Interviewer: The target is phosphoglycerate mutase from Ligilactobacillus, possibly just one domain of it, and the binder is a 68-residue minibinder.

Target sequence: MGTIHFYIARHGQTRVNRLARLQGTTDSALTVRGLMNARSLGRRLANVRFNAIFASNLKRTQETADNIIQMNSFPDPPRFFLSDLREFDFGKYEEVRKRSLLPNALWTLGPIQILRTAFGHKHANGLVDLFDRMANDVRLESSEELSQRMRQTLEAIARVYQEGEPNILIVTHGLILSSFIESLGGNVPLLLVKNTDIVRIDYDQEKFMIVNSNSLEKKR

Starting design: MSRYMYFDGKTSDEVAEIFALFHELDDEDQREAFRRYDEWLEEGLDAEELIKSLLRLLREQRERRRRR

Predicted structure:
């Protein structure tokens, strides 16, 4: 059994992202900037041979994946999209401007707890759990549930690709990827994983390991 | 044009078996699987029916290869 190399990217910028609005289950097309950045990422990965591509069930991840692989030097691998790779569903907060959420957060938690969430060790997970608390009357996913469906999905993929050192492209979303990184003990920027960011996470002997992002840039 | 297969719900053992069987197919059988999948979507199969129909097809394709 060899090491599996997961190349995991957040989709390119959409109009909803550009307007600083929450985007979970709501879908929109990539901006021109989003398309250009996906192609740029594709050129950086042009000489990586992927054994398979997985994206979420949302069009923005499929469009990003298409623009990445379009620049690749190898024949197209099989492609699947999985609902378990979908973004956190914000429920009633879908498409709400991010700044307009501050009063609700203050009413729910108070200013001290908001500061602890923002400057805490696992602030992506804290943000996920904040939405569940603010929703109050409708249950949303917990940070554990969100990161677990990512983990379980990658483990299921790993059961198929056990031989050699396969490269697997995953195109997913910002909050689910940030929550997963934190569940592995990794650090995530305060603004979370950005559009078209990519991380390599290796899987070996039933353990995930975050690989230094500098190695991806050196493979040009 | 690239084709995707969509899998709704949990990534179950059945879904993982689909990946395993699909991974072993030659190009001709993969194209058949995508075509049949598209037909089943047009027919309105739900997520559970779709997974079971695909598994049946992929298992049959594997059996044909073994007999060749």

How does the design sit on the target?

Designer: All the structures and binding outcomes here are computed, and none has been measured. The binder lays a short strand alongside a target strand, with M5 and F7 making backbone hydrogen bonds to the target's F81 and S83. Just before that strand, the binder's S2 and Y4 lie against the target's R79. Just after it, G9 and T11 hydrogen-bond to the target's S83 and D84.

The binder's first helix then covers a hydrophobic patch, resting F19 on the target's F54, F80, L82 and V160. Its F22 meets the target's P78 and F80, its H23 meets V160 and Y161, and its D13 forms a salt bridge with R159.

Interviewer: The first trial is K to P at position 10. How would you describe the impact on binding?

Designer: Negative, the prediction says. The binder's K10 sits in the loop after the strand and only grazes the target's D84 and Q152. With proline, the binder can't be placed reliably. Proline removes a positive charge near D84 and restricts the backbone between two hydrogen-bonding residues, and either might matter.

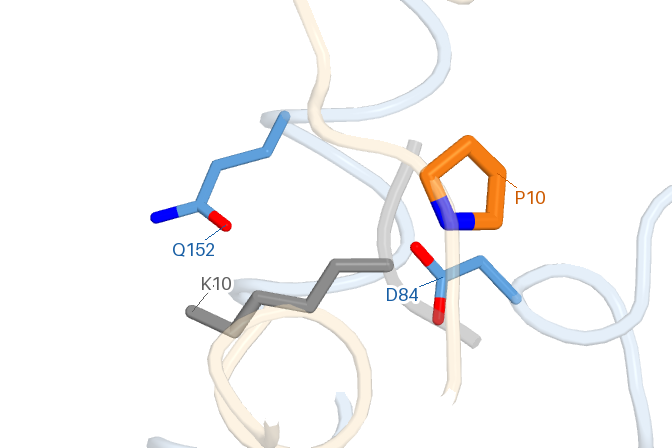
K to P at position 10, overlaid on the earlier pose near the target's D84 and Q152, with the old side chain gray, the new one orange and target residues blue. In every panel, a dashed line is a polar contact in that particular model; the text counts only contacts that most of the models share.

Interviewer: What's the verdict on D to E at position 8?

Designer: Neutral, with predicted binding about unchanged. Both acids at this binder loop position just brush the target's S83, so the extra length seems to reach nothing useful.

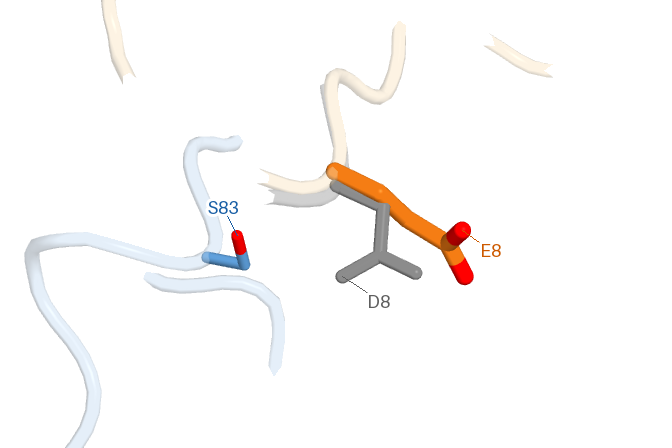
D to E at position 8, beside the target's S83.

Interviewer: Tighter or looser binding after G to D at position 9?

Designer: Looser, by the prediction. The binder's G9 hydrogen-bonds through its backbone to the target's S83, while the aspartate variant has no dependable placement. The loop may need glycine's small size or unusual backbone angles, and an acid near the target's D84 could also be unwelcome.

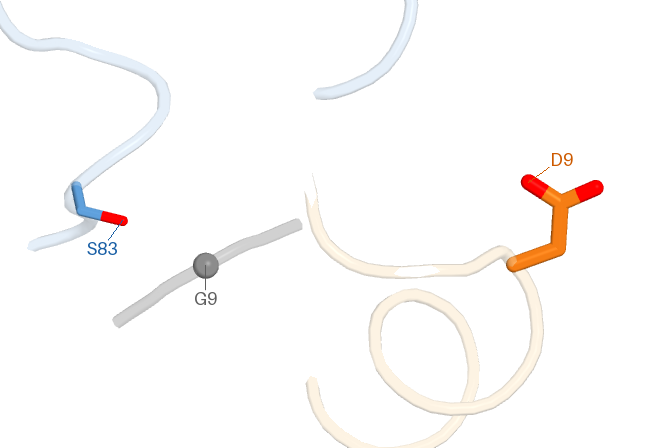
G to D at position 9, overlaid on the earlier pose by the target's S83.

Interviewer: Is D to S at position 13 an improvement over the baseline?

Designer: No, it's predicted to be on par. Serine in the binder's first helix gives up the salt bridge to the target's R159 and finds no lasting contact instead. That bridge apparently contributes little, as is common when water competes for the charges.

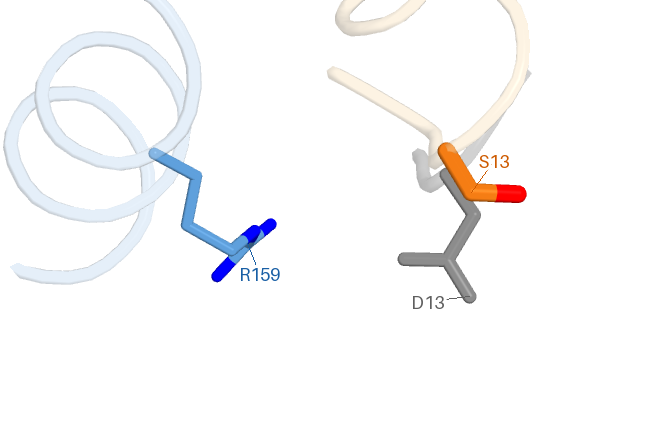
D to S at position 13, with the target's R159.

Interviewer: If the baseline acquires S to Q at position 2, which direction would binding move?

Designer: Probably nowhere, as modelled. The binder's S2 leans on the target's R79 and hydrogen-bonds to it, whereas glutamine only skims the target's D66. Meanwhile the binder's M5 gains a backbone hydrogen bond with R79, so loss and gain may cancel. The starting design is still the baseline.

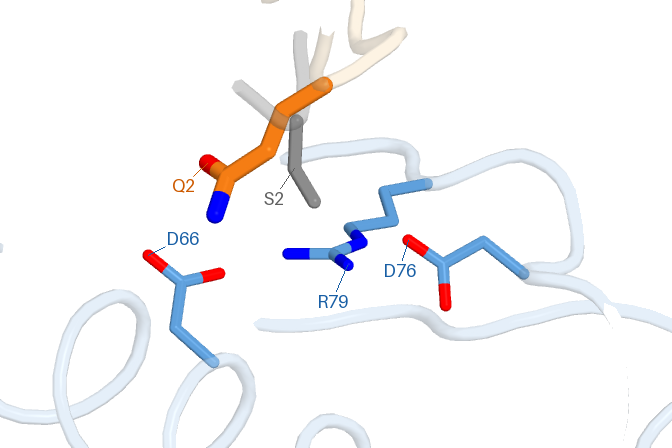
S to Q at position 2, near the target's D66, D76 and R79.

Interviewer: How would you describe the impact of A to V at position 16?

Designer: Strongly positive in the prediction. Alanine, in the binder's first helix, hardly reaches the target's A156, R159 and V160. Valine settles against A156, and I infer that its extra methyl groups fill a gap between the two helices. The binder's S2 loses its hydrogen bond to the target's R79, yet the variant comes out well ahead. V16 joins the baseline.

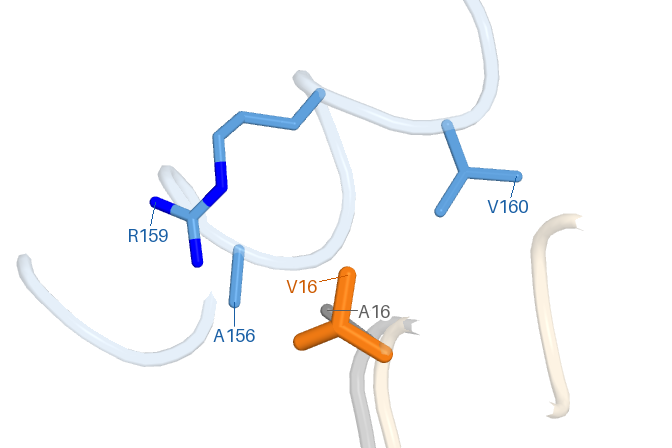
A to V at position 16, facing the target's A156, R159 and V160.

Interviewer: What's the verdict on M to L at position 5?

Designer: Unfavourable, with much weaker predicted binding. In the baseline, the binder's M5 pairs its backbone with the target's R79 and F81 and lays its side chain on F80. Leucine keeps only a faint contact with F81. The binder's F7 also comes away from the target's F80 and L82, and its F19 from V160.

New contacts from the binder's T11 to the target's D84 and T153, and from D13 to R159, don't compensate. The loss seems to follow the disrupted strand pairing in this variant, though the contacts don't show why leucine disrupts it.

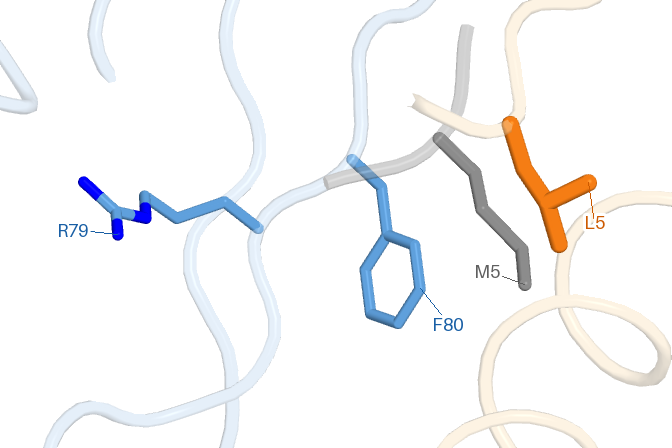
M to L at position 5, with the target's R79 and F80.

Interviewer: Tighter or looser after K to M at position 10 together with F to L at position 34?

Designer: Looser, as computed. Where lysine only grazes the target's D84, methionine nestles against L82, A156 and I157. The loop's bonding shifts too: the binder's D8 gains hydrogen bonds with the target's S83 and D84, while G9 and T11 lose their backbone bonds to those residues. The binder's F7 leaves the target's F80, and in the second helix, L34 gives up the contact F34 has with the target's P78. The new hydrophobic contacts may come at too high a price, but I can't assign the loss to either edit.

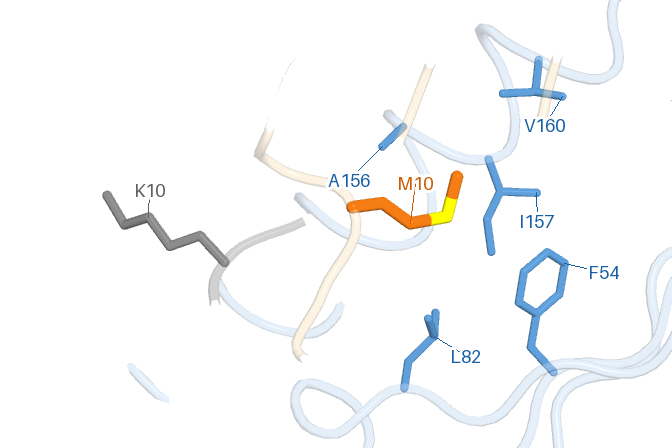
K to M at position 10, with the old binder overlaid on the new pose among the target's F54, L82, A156, I157 and V160.

Interviewer: Is M to D at position 5 an improvement over the baseline?

Designer: No, it's predicted to be a big step backward. Methionine's strand pairing and its contact with the target's F80 give way to an uncertain placement of the binder. Aspartate is a poor strand former, and its charge probably doesn't suit that aromatic surface.

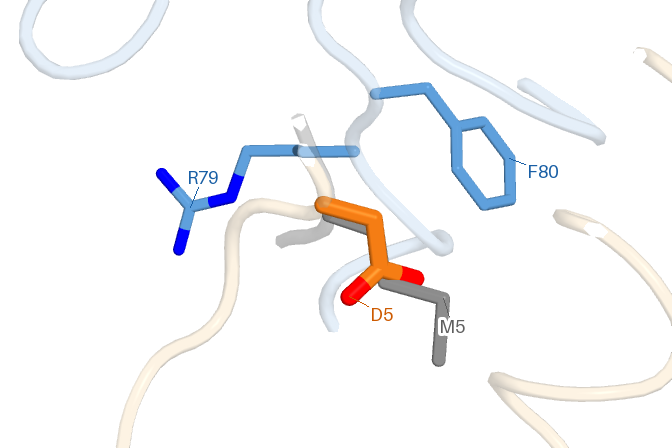
M to D at position 5, by the target's R79 and F80.

Interviewer: If the baseline acquires Y to E at position 6, which way would binding move?

Designer: Upward, according to the prediction. Tyrosine on the binder's strand lies against the target's F81. Glutamate keeps that contact and also reaches the target's N57, although the binder's F7 loses touch with F80. Its methylenes can plausibly cover the ring while its polar tip suits the asparagine. E6 is carried forward with V16.

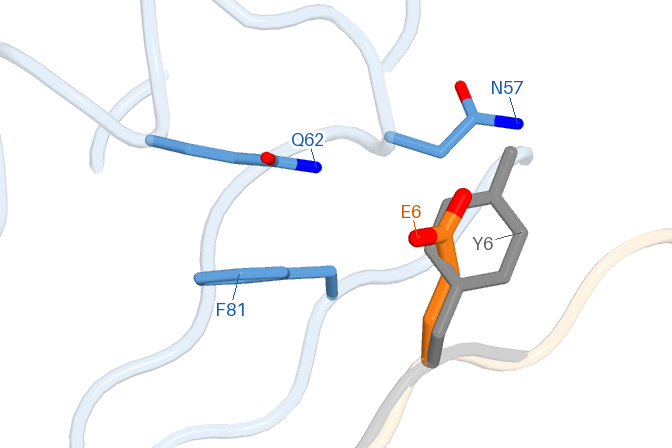
Y to E at position 6, near the target's N57, Q62 and F81.

Interviewer: How would you describe the impact of K to P at position 10 on this baseline?

Designer: Strongly negative, the modelling suggests. The binder's lysine lightly touches the target's D84 and Q152, and proline keeps only the light touch on D84. So small a change in contacts doesn't explain so large a drop.

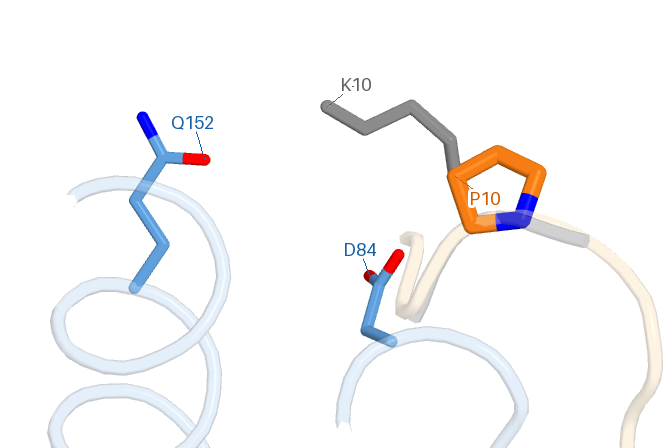
K to P at position 10, beside the target's D84 and Q152.

Interviewer: What's the verdict on K to F at position 10?

Designer: Unfavourable, with far weaker binding expected. Lysine's glancing contacts with the target's D84 and Q152 go, and no convincing pose emerges. Proline, methionine and phenylalanine are all uncharged and largely nonpolar, so this loop may need lysine's charge or its preference for water. The methionine evidence is weaker, since it comes with another edit.

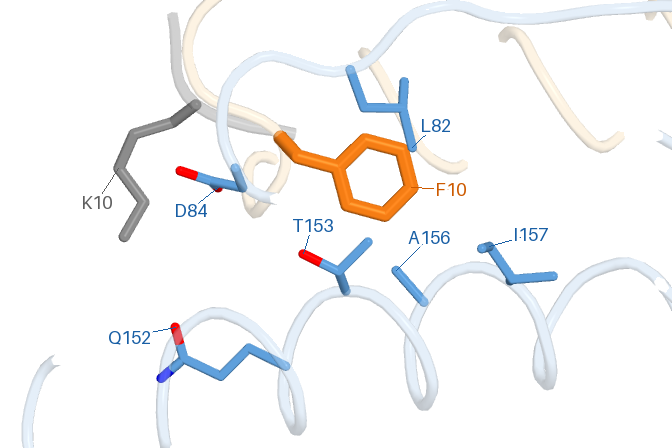
K to F at position 10, with the target's L82, D84, Q152, T153, A156 and I157.

Interviewer: Tighter or looser after Y to M at position 4?

Designer: Much looser, as predicted. The binder's Y4 rests on the target's R79 and F81, and with methionine the binder's position becomes uncertain. A flat ring can stack against both arginine and phenylalanine, which a flexible chain probably does less well.

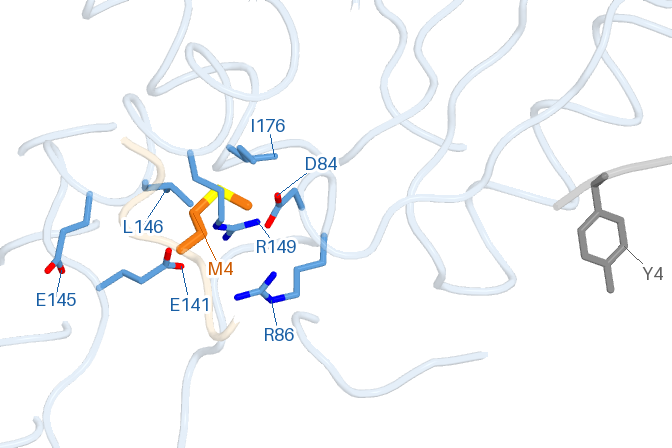
Y to M at position 4, overlaid on the earlier pose, with the target's D84, R86, E141, E145, L146, R149 and I176 drawn.

Interviewer: Is M to L at position 5, combined with H to K at position 23, an improvement over the baseline?

Designer: Yes, a predicted improvement. Here leucine does what methionine does, pairing with the target's R79 and F81 and covering F80. In the binder's first helix, lysine retains histidine's contact with the target's Y161 and adds a hydrogen bond to the backbone of V160. A long, positive side chain is well suited to reaching a carbonyl at the end of a helix.

That makes K23 a tempting explanation, but it's never tested alone, and this baseline also has E6, which the earlier leucine trial lacks. Leucine's effect appears to depend on the rest of the binder. Both edits enter the baseline.

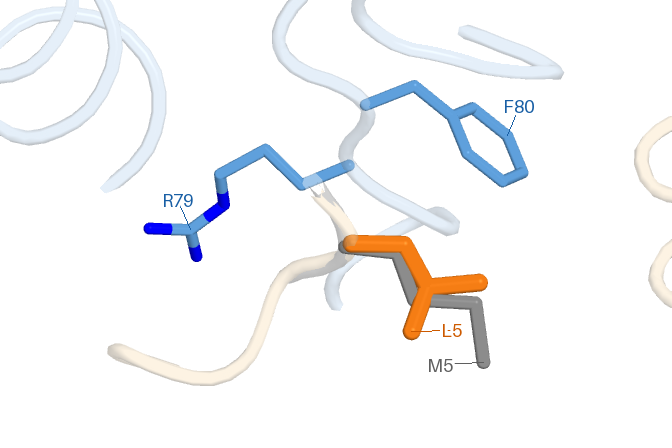
M to L at position 5, alongside the target's R79 and F80.

Interviewer: If the baseline acquires Y to F at position 4 and F to L at position 19, where would binding go?

Designer: It's expected to stay about flat. The binder's F4 keeps tyrosine's contacts with the target's R79 and F81, suggesting the hydroxyl is dispensable. Its L19 still meets the target's F54, F80 and V160, but no longer L82. The binder's V16 gains contact with the target's R159, while E6 and D8 lose the target's N57 and A20 loses V160. The pair is tolerated, though opposing effects could be hidden, and the baseline stays.

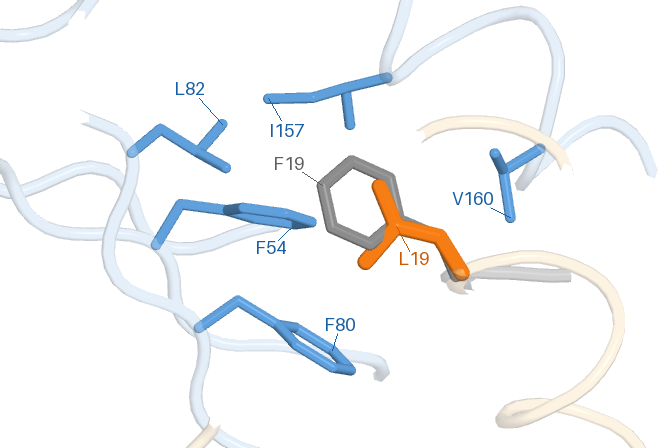
F to L at position 19, among the target's F54, F80, L82, I157 and V160.

Interviewer: How would you describe the impact of Y to L at position 4 with D to Y at position 8?

Designer: Very negative, going by the prediction. In the baseline, the binder's Y4 lies on the target's R79 and F81, and its D8 hydrogen-bonds to the target's N57 and S83. The variant has no trustworthy pose. Losing the ring at position 4 fits the methionine result, but the bulky tyrosine at position 8 could also be responsible.

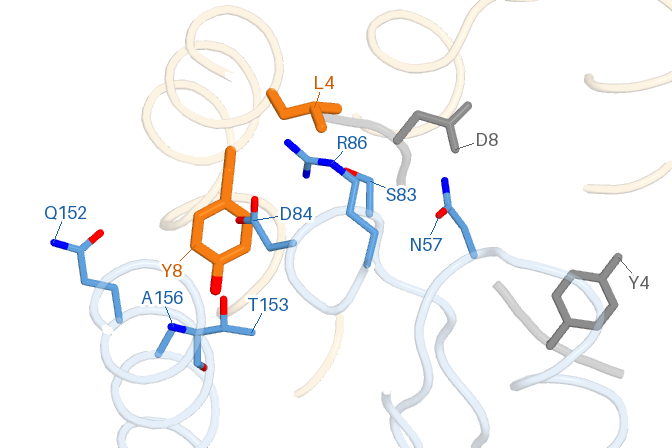
D to Y at position 8 and Y to L at position 4, overlaid on the earlier pose, with the target's N57, S83, D84, R86, Q152, T153 and A156.

Interviewer: Which design comes out best overall?

Designer: The one with M to L at position 5, Y to E at position 6, A to V at position 16 and H to K at position 23. It's predicted to bind far better than the start, and its interface is modelled with confidence.

Final design: MSRYLEFDGKTSDEVVEIFALFKELDDEDQREAFRRYDEWLEEGLDAEELIKSLLRLLREQRERRRRR

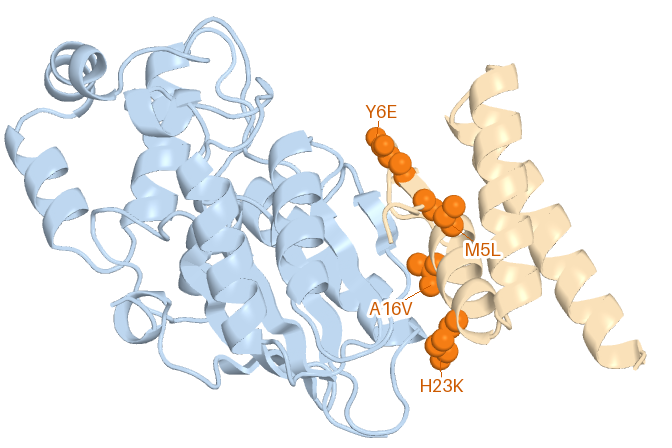
The whole final complex, with the target pale blue, the binder pale orange and the side chains that differ from the start as orange spheres.

Interviewer: So what does this target want from a binder?

Designer: The predictions favor a strand, at binder positions 5 to 7, that pairs with the target's backbone from R79 to S83. They favor an aromatic ring at position 4 and glutamate over tyrosine at 6. Position 5 suits a hydrophobic side chain on the target's F80, provided the pairing survives. The binder's following loop does best keeping G9 and K10, with D8 and T11 supplying hydrogen bonds.

On the binder's helix, they favor valine at 16 against the target's A156, with large hydrophobic residues at 19 and 22 over the patch around F80. Lysine at 23, reaching the target's V160 backbone, belongs to the best combination. The binder's S2 contacts and D13 salt bridge look dispensable.

They argue against aspartate at binder positions 5 or 9, nonpolar replacements at 10, and losing the ring at 4. Added contacts elsewhere don't appear to make up for disturbing the strand or its loop.